# Reviewing an antibody Fv against a bacterial antibiotic biosynthesis monooxygenase

The starting design was an antibody Fv that sat on a largely helical surface of a bacterial antibiotic biosynthesis monooxygenase. All structures and binding changes were computed, not measured in the lab.

Target sequence: MSAVYRVDKFIVPDQAREEFWRNVRRTHAVLREQPGFLEEVLLERHSGPGRFNAVTIVKWASADDLAAARTAVEQAHRQIGFQPAEFFRTAGIEADLMNYVEVEA

Starting design: VH: EVQLVQSGAEVKKPGSSVKVSCKASGGTFSNPIDSWVRQAPGQGLEWMGAITLINGVTNYAQKFQGRVTITADESTSTAYMELSSLRSEDTAVYYCARILNFEELELYWGQGTLVTVSS VL: NFMLTQPHSVSESPGKTVTISCTRSSGRNGLPDVQWYQQRPGSAPTTVIYEDSKRPSGVPDRFSGSIDSSSNSASLTISGLKTEDEADYYCQSYDFSKFHFIFGGGTKLTVL

Binder residues carry H: (heavy chain) or L: (light chain), and unprefixed residues belong to the target. Numbering is sequential along each chain and follows no antibody scheme.

In the light chain, L:Asp33 formed salt bridges with Arg22 and Arg26, while L:Glu51 lay against Arg22, L:Asn29 against Arg32 and L:Ser97 against Glu33. L:Phe96 spanned Arg26, Ala29 and Ile80, and L:Phe99 covered Ala76 and Gln79. In the heavy chain, H:Thr52 and H:Val57 met Gln79, H:Phe102 rested on Ile80, and H:Glu103 sat near the like-charged Glu19.

Each trial mutated the best design so far, called the parent.

## Trial 1: L:N29S

L:N29S left the predicted stability of the complex unchanged, and the parent stayed. The shorter CDR-L1 side chain only grazed Arg32. New packing elsewhere, including H:Ile33 on Ile80 and H:Phe102 on Phe82, may have compensated.

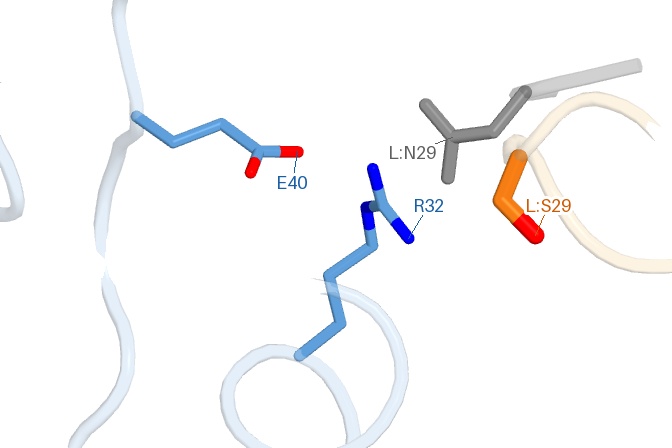
L:N29S beside Arg32 and Glu40, with the old side chain gray, the new one orange and target residues blue. In every panel, a dashed line is a polar contact in that particular model; a bond that most other predictions lack is treated as absent in the text.

## Trial 2: H:N55E and L:S97F

In a word, the prediction for H:N55E with L:S97F was neutral, and neither was kept. H:Glu55 lost the asparagine's marginal contact with Arg78. In CDR-L3, L:Phe97 traded Glu33 for the nonpolar Val30 and Ala72, while L:Phe99 left Ala76.

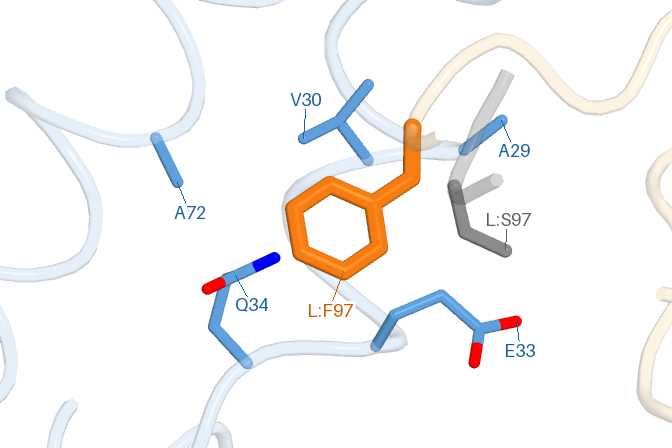
L:S97F among Ala29, Val30, Glu33, Gln34 and Ala72.

## Trial 3: L:S97H and L:F99K

For L:S97H with L:F99K, predicted binding got far worse, and both were rejected. The variant could not be placed reliably, so its contacts were unknown. Putting a charge where L:Phe99 had covered Ala76 and Gln79 was a plausible cause, but the histidine could have contributed.

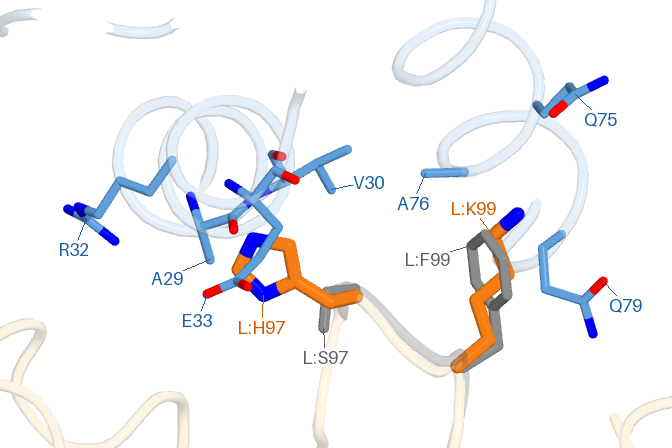
L:S97H and L:F99K laid onto the parent's pose, near Glu33, Ala76 and Gln79.

## Trial 4: H:I33T and L:E51W

The variant with H:I33T and L:E51W was predicted to bind on par with the parent, which stayed. H:Thr33 gave up a faint touch on Gln79, and L:Trp51 in CDR-L2 lay against Arg22 as the glutamate had. A new salt bridge from L:Arg24 to Glu33 brought no net benefit.

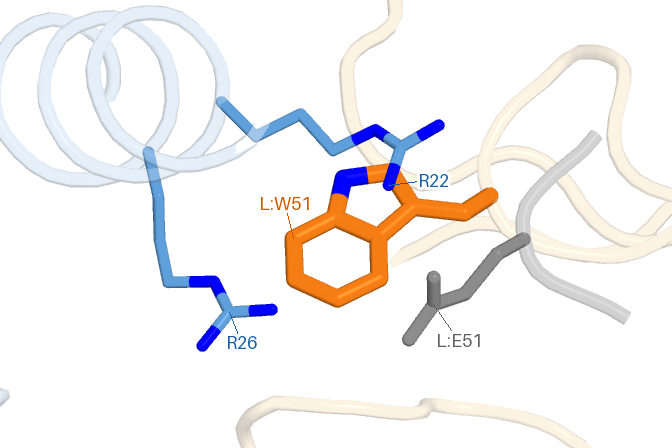
L:E51W beside Arg22 and Arg26.

## Trial 5: H:N31T and H:N59I

Introducing H:N31T and H:N59I left modelled binding essentially unchanged, so neither went forward. H:Thr31 in CDR-H1 remained peripheral, brushing Ile80 and Gly81. H:Ile59 in CDR-H2 packed more fully against Gln79 than the asparagine had, without evident reward.

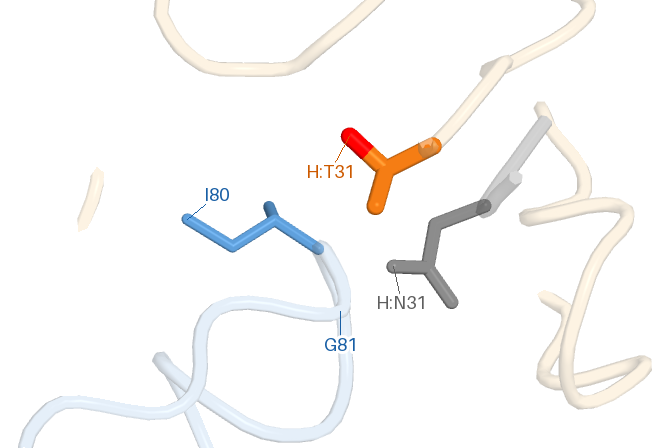
H:N31T beside Ile80 and Gly81.

## Trial 6: L:R28K

With L:R28K, the binder's predicted hold was unchanged, and arginine stayed. The CDR-L1 arginine had skimmed Arg32 and Phe37, whereas lysine settled against Arg32. Both are long and positive, which may explain the tolerance.

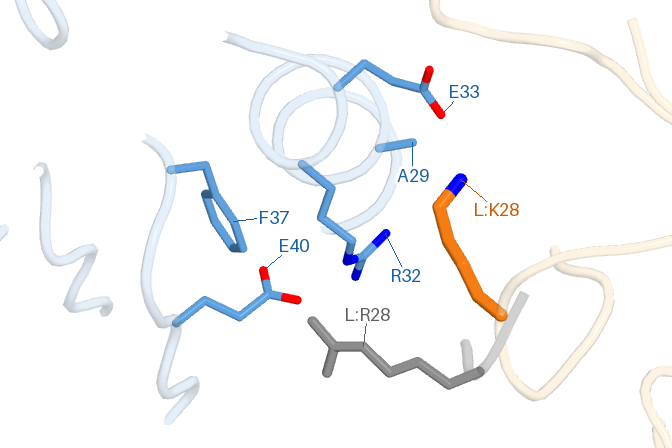
L:R28K near Arg32, Glu33, Phe37 and Glu40.

## Trial 7: L:R28H and L:F99I

L:R28H with L:F99I left the computed complex about as stable as before, and neither was adopted. L:His28 made no lasting contact, and L:Ile99 packed against Ile80 instead of Ala76 and Gln79. This suggested that a nonpolar side chain could serve there without being aromatic.

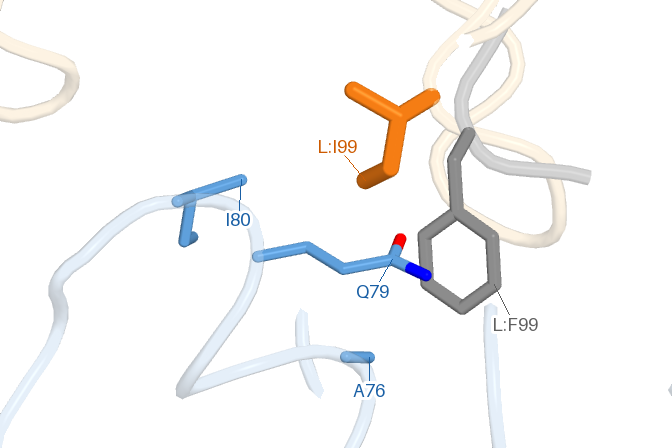
L:F99I beside Ala76, Gln79 and Ile80.

## Trial 8: L:D33T and L:Y94G

The predicted verdict on L:D33T with L:Y94G was worse, and both were dropped. No dependable pose emerged. Neutral threonine could not reproduce the salt bridges from L:Asp33 to Arg22 and Arg26, a likely cost. L:Tyr94 had no stable target contact, though glycine might have loosened CDR-L3.

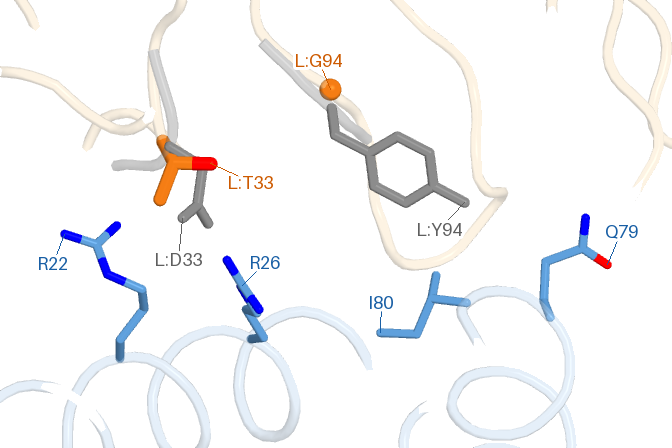
L:D33T and L:Y94G laid onto the parent's pose, with Arg22, Arg26, Gln79 and Ile80.

## Trial 9: H:T52R and L:F96G

When it came to H:T52R with L:F96G, predicted binding got far worse, and the parent stood. The pose was too uncertain to read. Glycine removed the ring spanning Arg26, Ala29 and Ile80, while a bulky arginine replaced the threonine that had hydrogen-bonded to Gln79. Either could have been responsible.

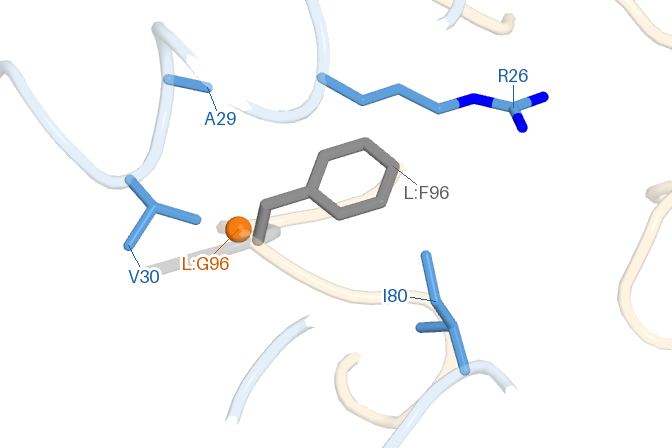
L:F96G laid onto the parent's pose, near Arg26, Ala29, Val30 and Ile80.

## Trial 10: L:Y94A

The L:Y94A variant was expected to bind about as tightly as the parent and was not kept. Neither side chain steadily engaged the target. The ring therefore seemed dispensable, pointing to the lost aspartate or glycine's flexibility as the trouble in trial 8.

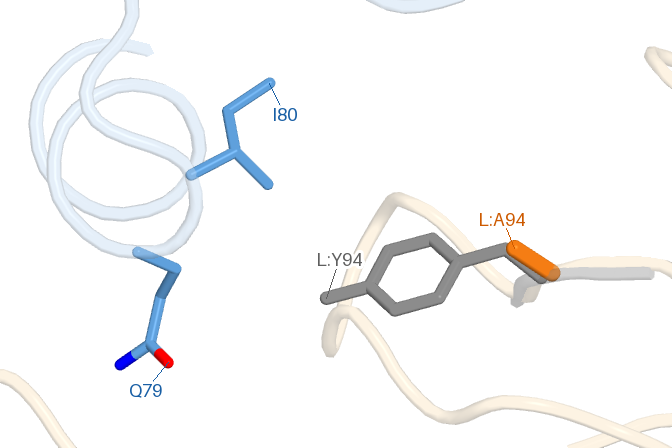
L:Y94A shown with Gln79 and Ile80.

## Trial 11: H:E103Q

When H:E103Q was introduced, predicted binding was essentially unchanged, and the parent remained. Glutamine removed the like-charge pairing between CDR-H3 and Glu19, packed against that residue, and hydrogen-bonded to Asn23 and, through its backbone, to Arg22. These favorable-looking contacts did not explain the flat result.

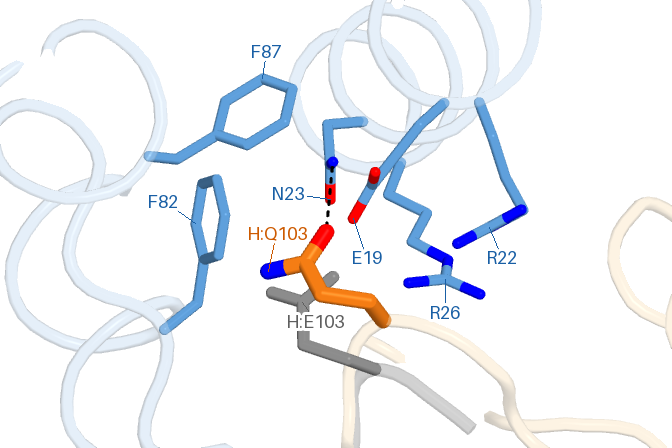
H:E103Q among Glu19, Arg22, Asn23 and Arg26.

## Trial 12: L:F96Y

With L:F96Y, the predicted hold on the target tightened, and this variant became the parent. Tyrosine kept the packing against Arg26 and Ala29, gave up Ile80 and added a hydrogen bond to Arg26. Its hydroxyl probably suited the arginine's polar end better than a bare ring did. Elsewhere, H:Asn55 bonded to the Arg78 backbone and L:Arg24 paired with Glu33, but both contacts had also appeared in neutral trials.

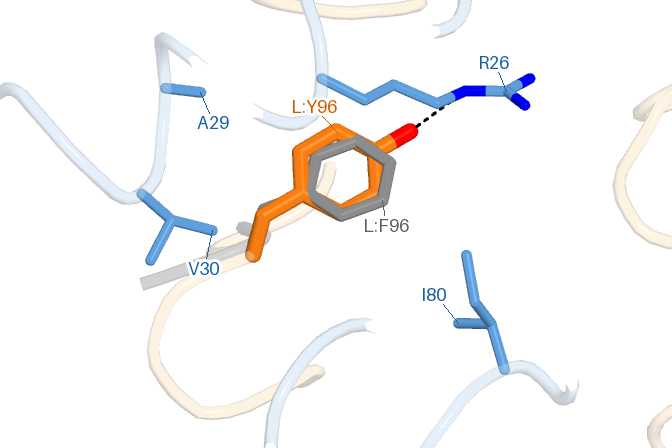
L:F96Y beside Arg26, Ala29, Val30 and Ile80.

## Trial 13: H:E103S and L:R28K

H:E103S with L:R28K made no real difference to the modelled stability of the complex, and neither was retained. H:Ser103 replaced the like-charge pairing at Glu19 with a hydrogen bond and kept its backbone bond to Arg22. L:Lys28 lost the bond that arginine made to the Arg32 backbone in this parent, so the effects may have cancelled.

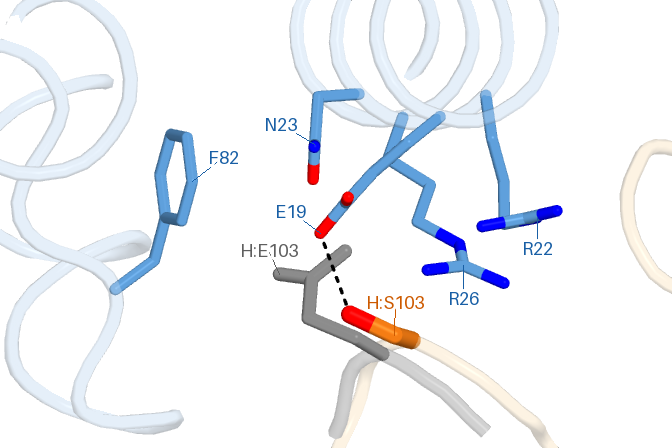
H:E103S near Glu19, Arg22, Asn23 and Arg26.

## Trial 14: H:E103G and L:H100Q

In a word, H:E103G with L:H100Q was predicted to be worse, and the pair was rejected. H:Gly103 lost the contacts with Glu19 and Arg22 and only brushed Arg26, while neither L:His100 nor L:Gln100 steadily met the target. Arg26 gained a salt bridge with L:Glu51 but lost hydrogen bonds to L:Tyr96 and the H:Phe102 backbone. That rearrangement may have been costly, though it could not be assigned to either mutation.

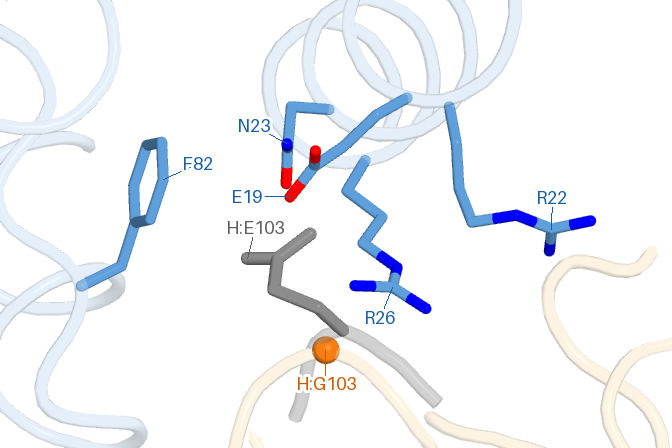
H:E103G with Glu19, Arg22, Asn23 and Arg26.

## Trial 15: L:P32L

As for L:P32L, predicted binding got better, and the mutation joined L:F96Y in the parent. The CDR-L1 proline had made no consistent contact, whereas leucine packed against Arg26, plausibly using the arginine's aliphatic stretch. Nearby, L:Arg28 gained packing against Arg32.

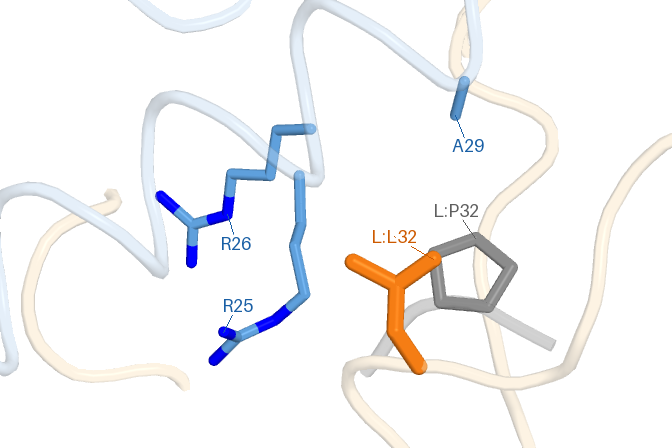
L:P32L beside Arg25, Arg26 and Ala29.

## Trial 16: H:N55G and L:Y96N

The variant with H:N55G and L:Y96N was predicted to bind more loosely than the parent and was discarded. H:Gly55 lost the hydrogen bond to the Arg78 backbone, and L:Asn96 touched Ala29 but no longer held Arg26. Bonds from H:Asn31 and H:Thr52 to the target backbone also vanished, as did the one from H:Glu103 to Arg22. Asparagine seemed too short to replace tyrosine, although the mutations were not separated.

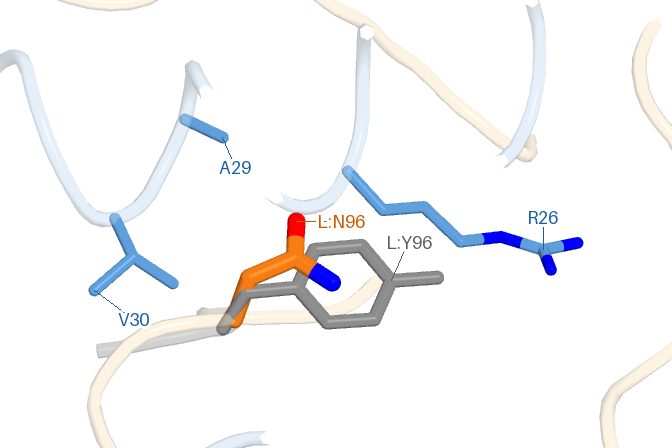
L:Y96N beside Arg26, Ala29 and Val30.

## Trial 17: H:E103G and L:F101V

Introducing H:E103G with L:F101V improved predicted binding, and both were carried forward. Glycine removed the negative charge near Glu19 and gave up the backbone bond to Arg22. L:Val101, like the phenylalanine, had no steady hold on the target, but the nearby L:Phe99 backbone gained a hydrogen bond to Gln79. Charge relief alone seemed insufficient, since variants with glutamine or serine at H:103 had been neutral and the earlier glycine pair worse. The partner mutation or the changed parent probably mattered.

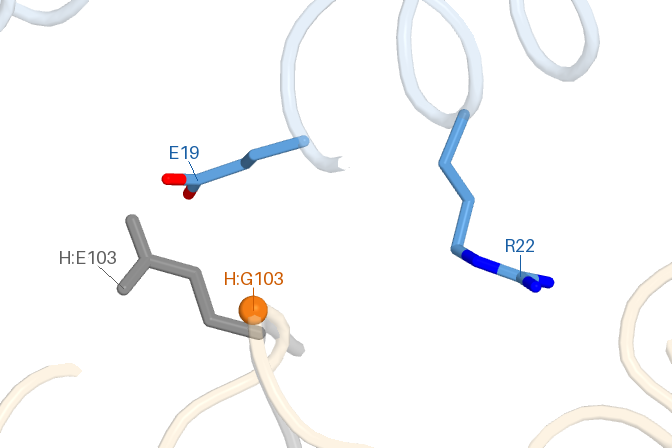
H:E103G beside Glu19 and Arg22.

## The final design

The best design carried L:F96Y, L:P32L, H:E103G and L:F101V. It was predicted to bind far better than the start, with a confidently modelled interface.

Final design: VH: EVQLVQSGAEVKKPGSSVKVSCKASGGTFSNPIDSWVRQAPGQGLEWMGAITLINGVTNYAQKFQGRVTITADESTSTAYMELSSLRSEDTAVYYCARILNFGELELYWGQGTLVTVSS VL: NFMLTQPHSVSESPGKTVTISCTRSSGRNGLLDVQWYQQRPGSAPTTVIYEDSKRPSGVPDRFSGSIDSSSNSASLTISGLKTEDEADYYCQSYDYSKFHVIFGGGTKLTVL

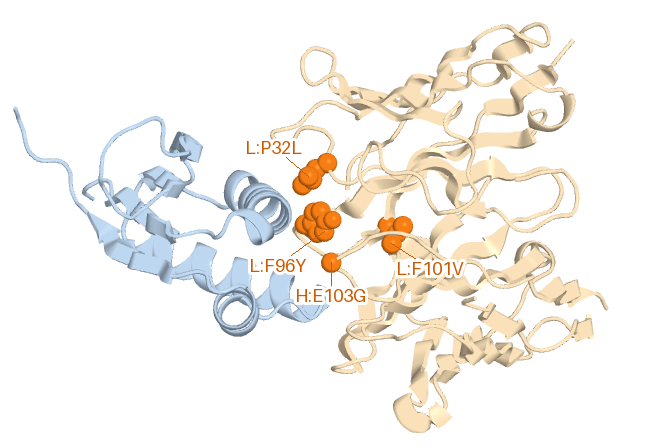
The whole final complex, with the target pale blue, the binder pale orange and side chains that differ from the start as orange spheres.

## What this target wanted

The predictions favored surrounding Arg26 with complementary side chains: an acid at L:33 that also bridged Arg22, a tyrosine at L:96 that both packed and hydrogen-bonded, and a leucine at L:32 that also covered Arg25. The tyrosine and leucine had the firmest support, since each helped as a single mutation.

Around Gln79 and Ile80, the favored design used nonpolar packing from H:Ile33, H:Val57, H:Phe102 and L:Phe99, while the small polar H:Asn31, H:Thr52 and H:Asn55 bonded to the target backbone. Glycine at H:103 was favored only alongside L:Val101, in a parent already carrying L:Leu32.

The predictions argued against losing the ring at L:96, the acid at L:33 or the asparagine at H:55, and against long positive side chains at L:99 or H:52. Each of those cautions came from paired mutations, so none was established alone.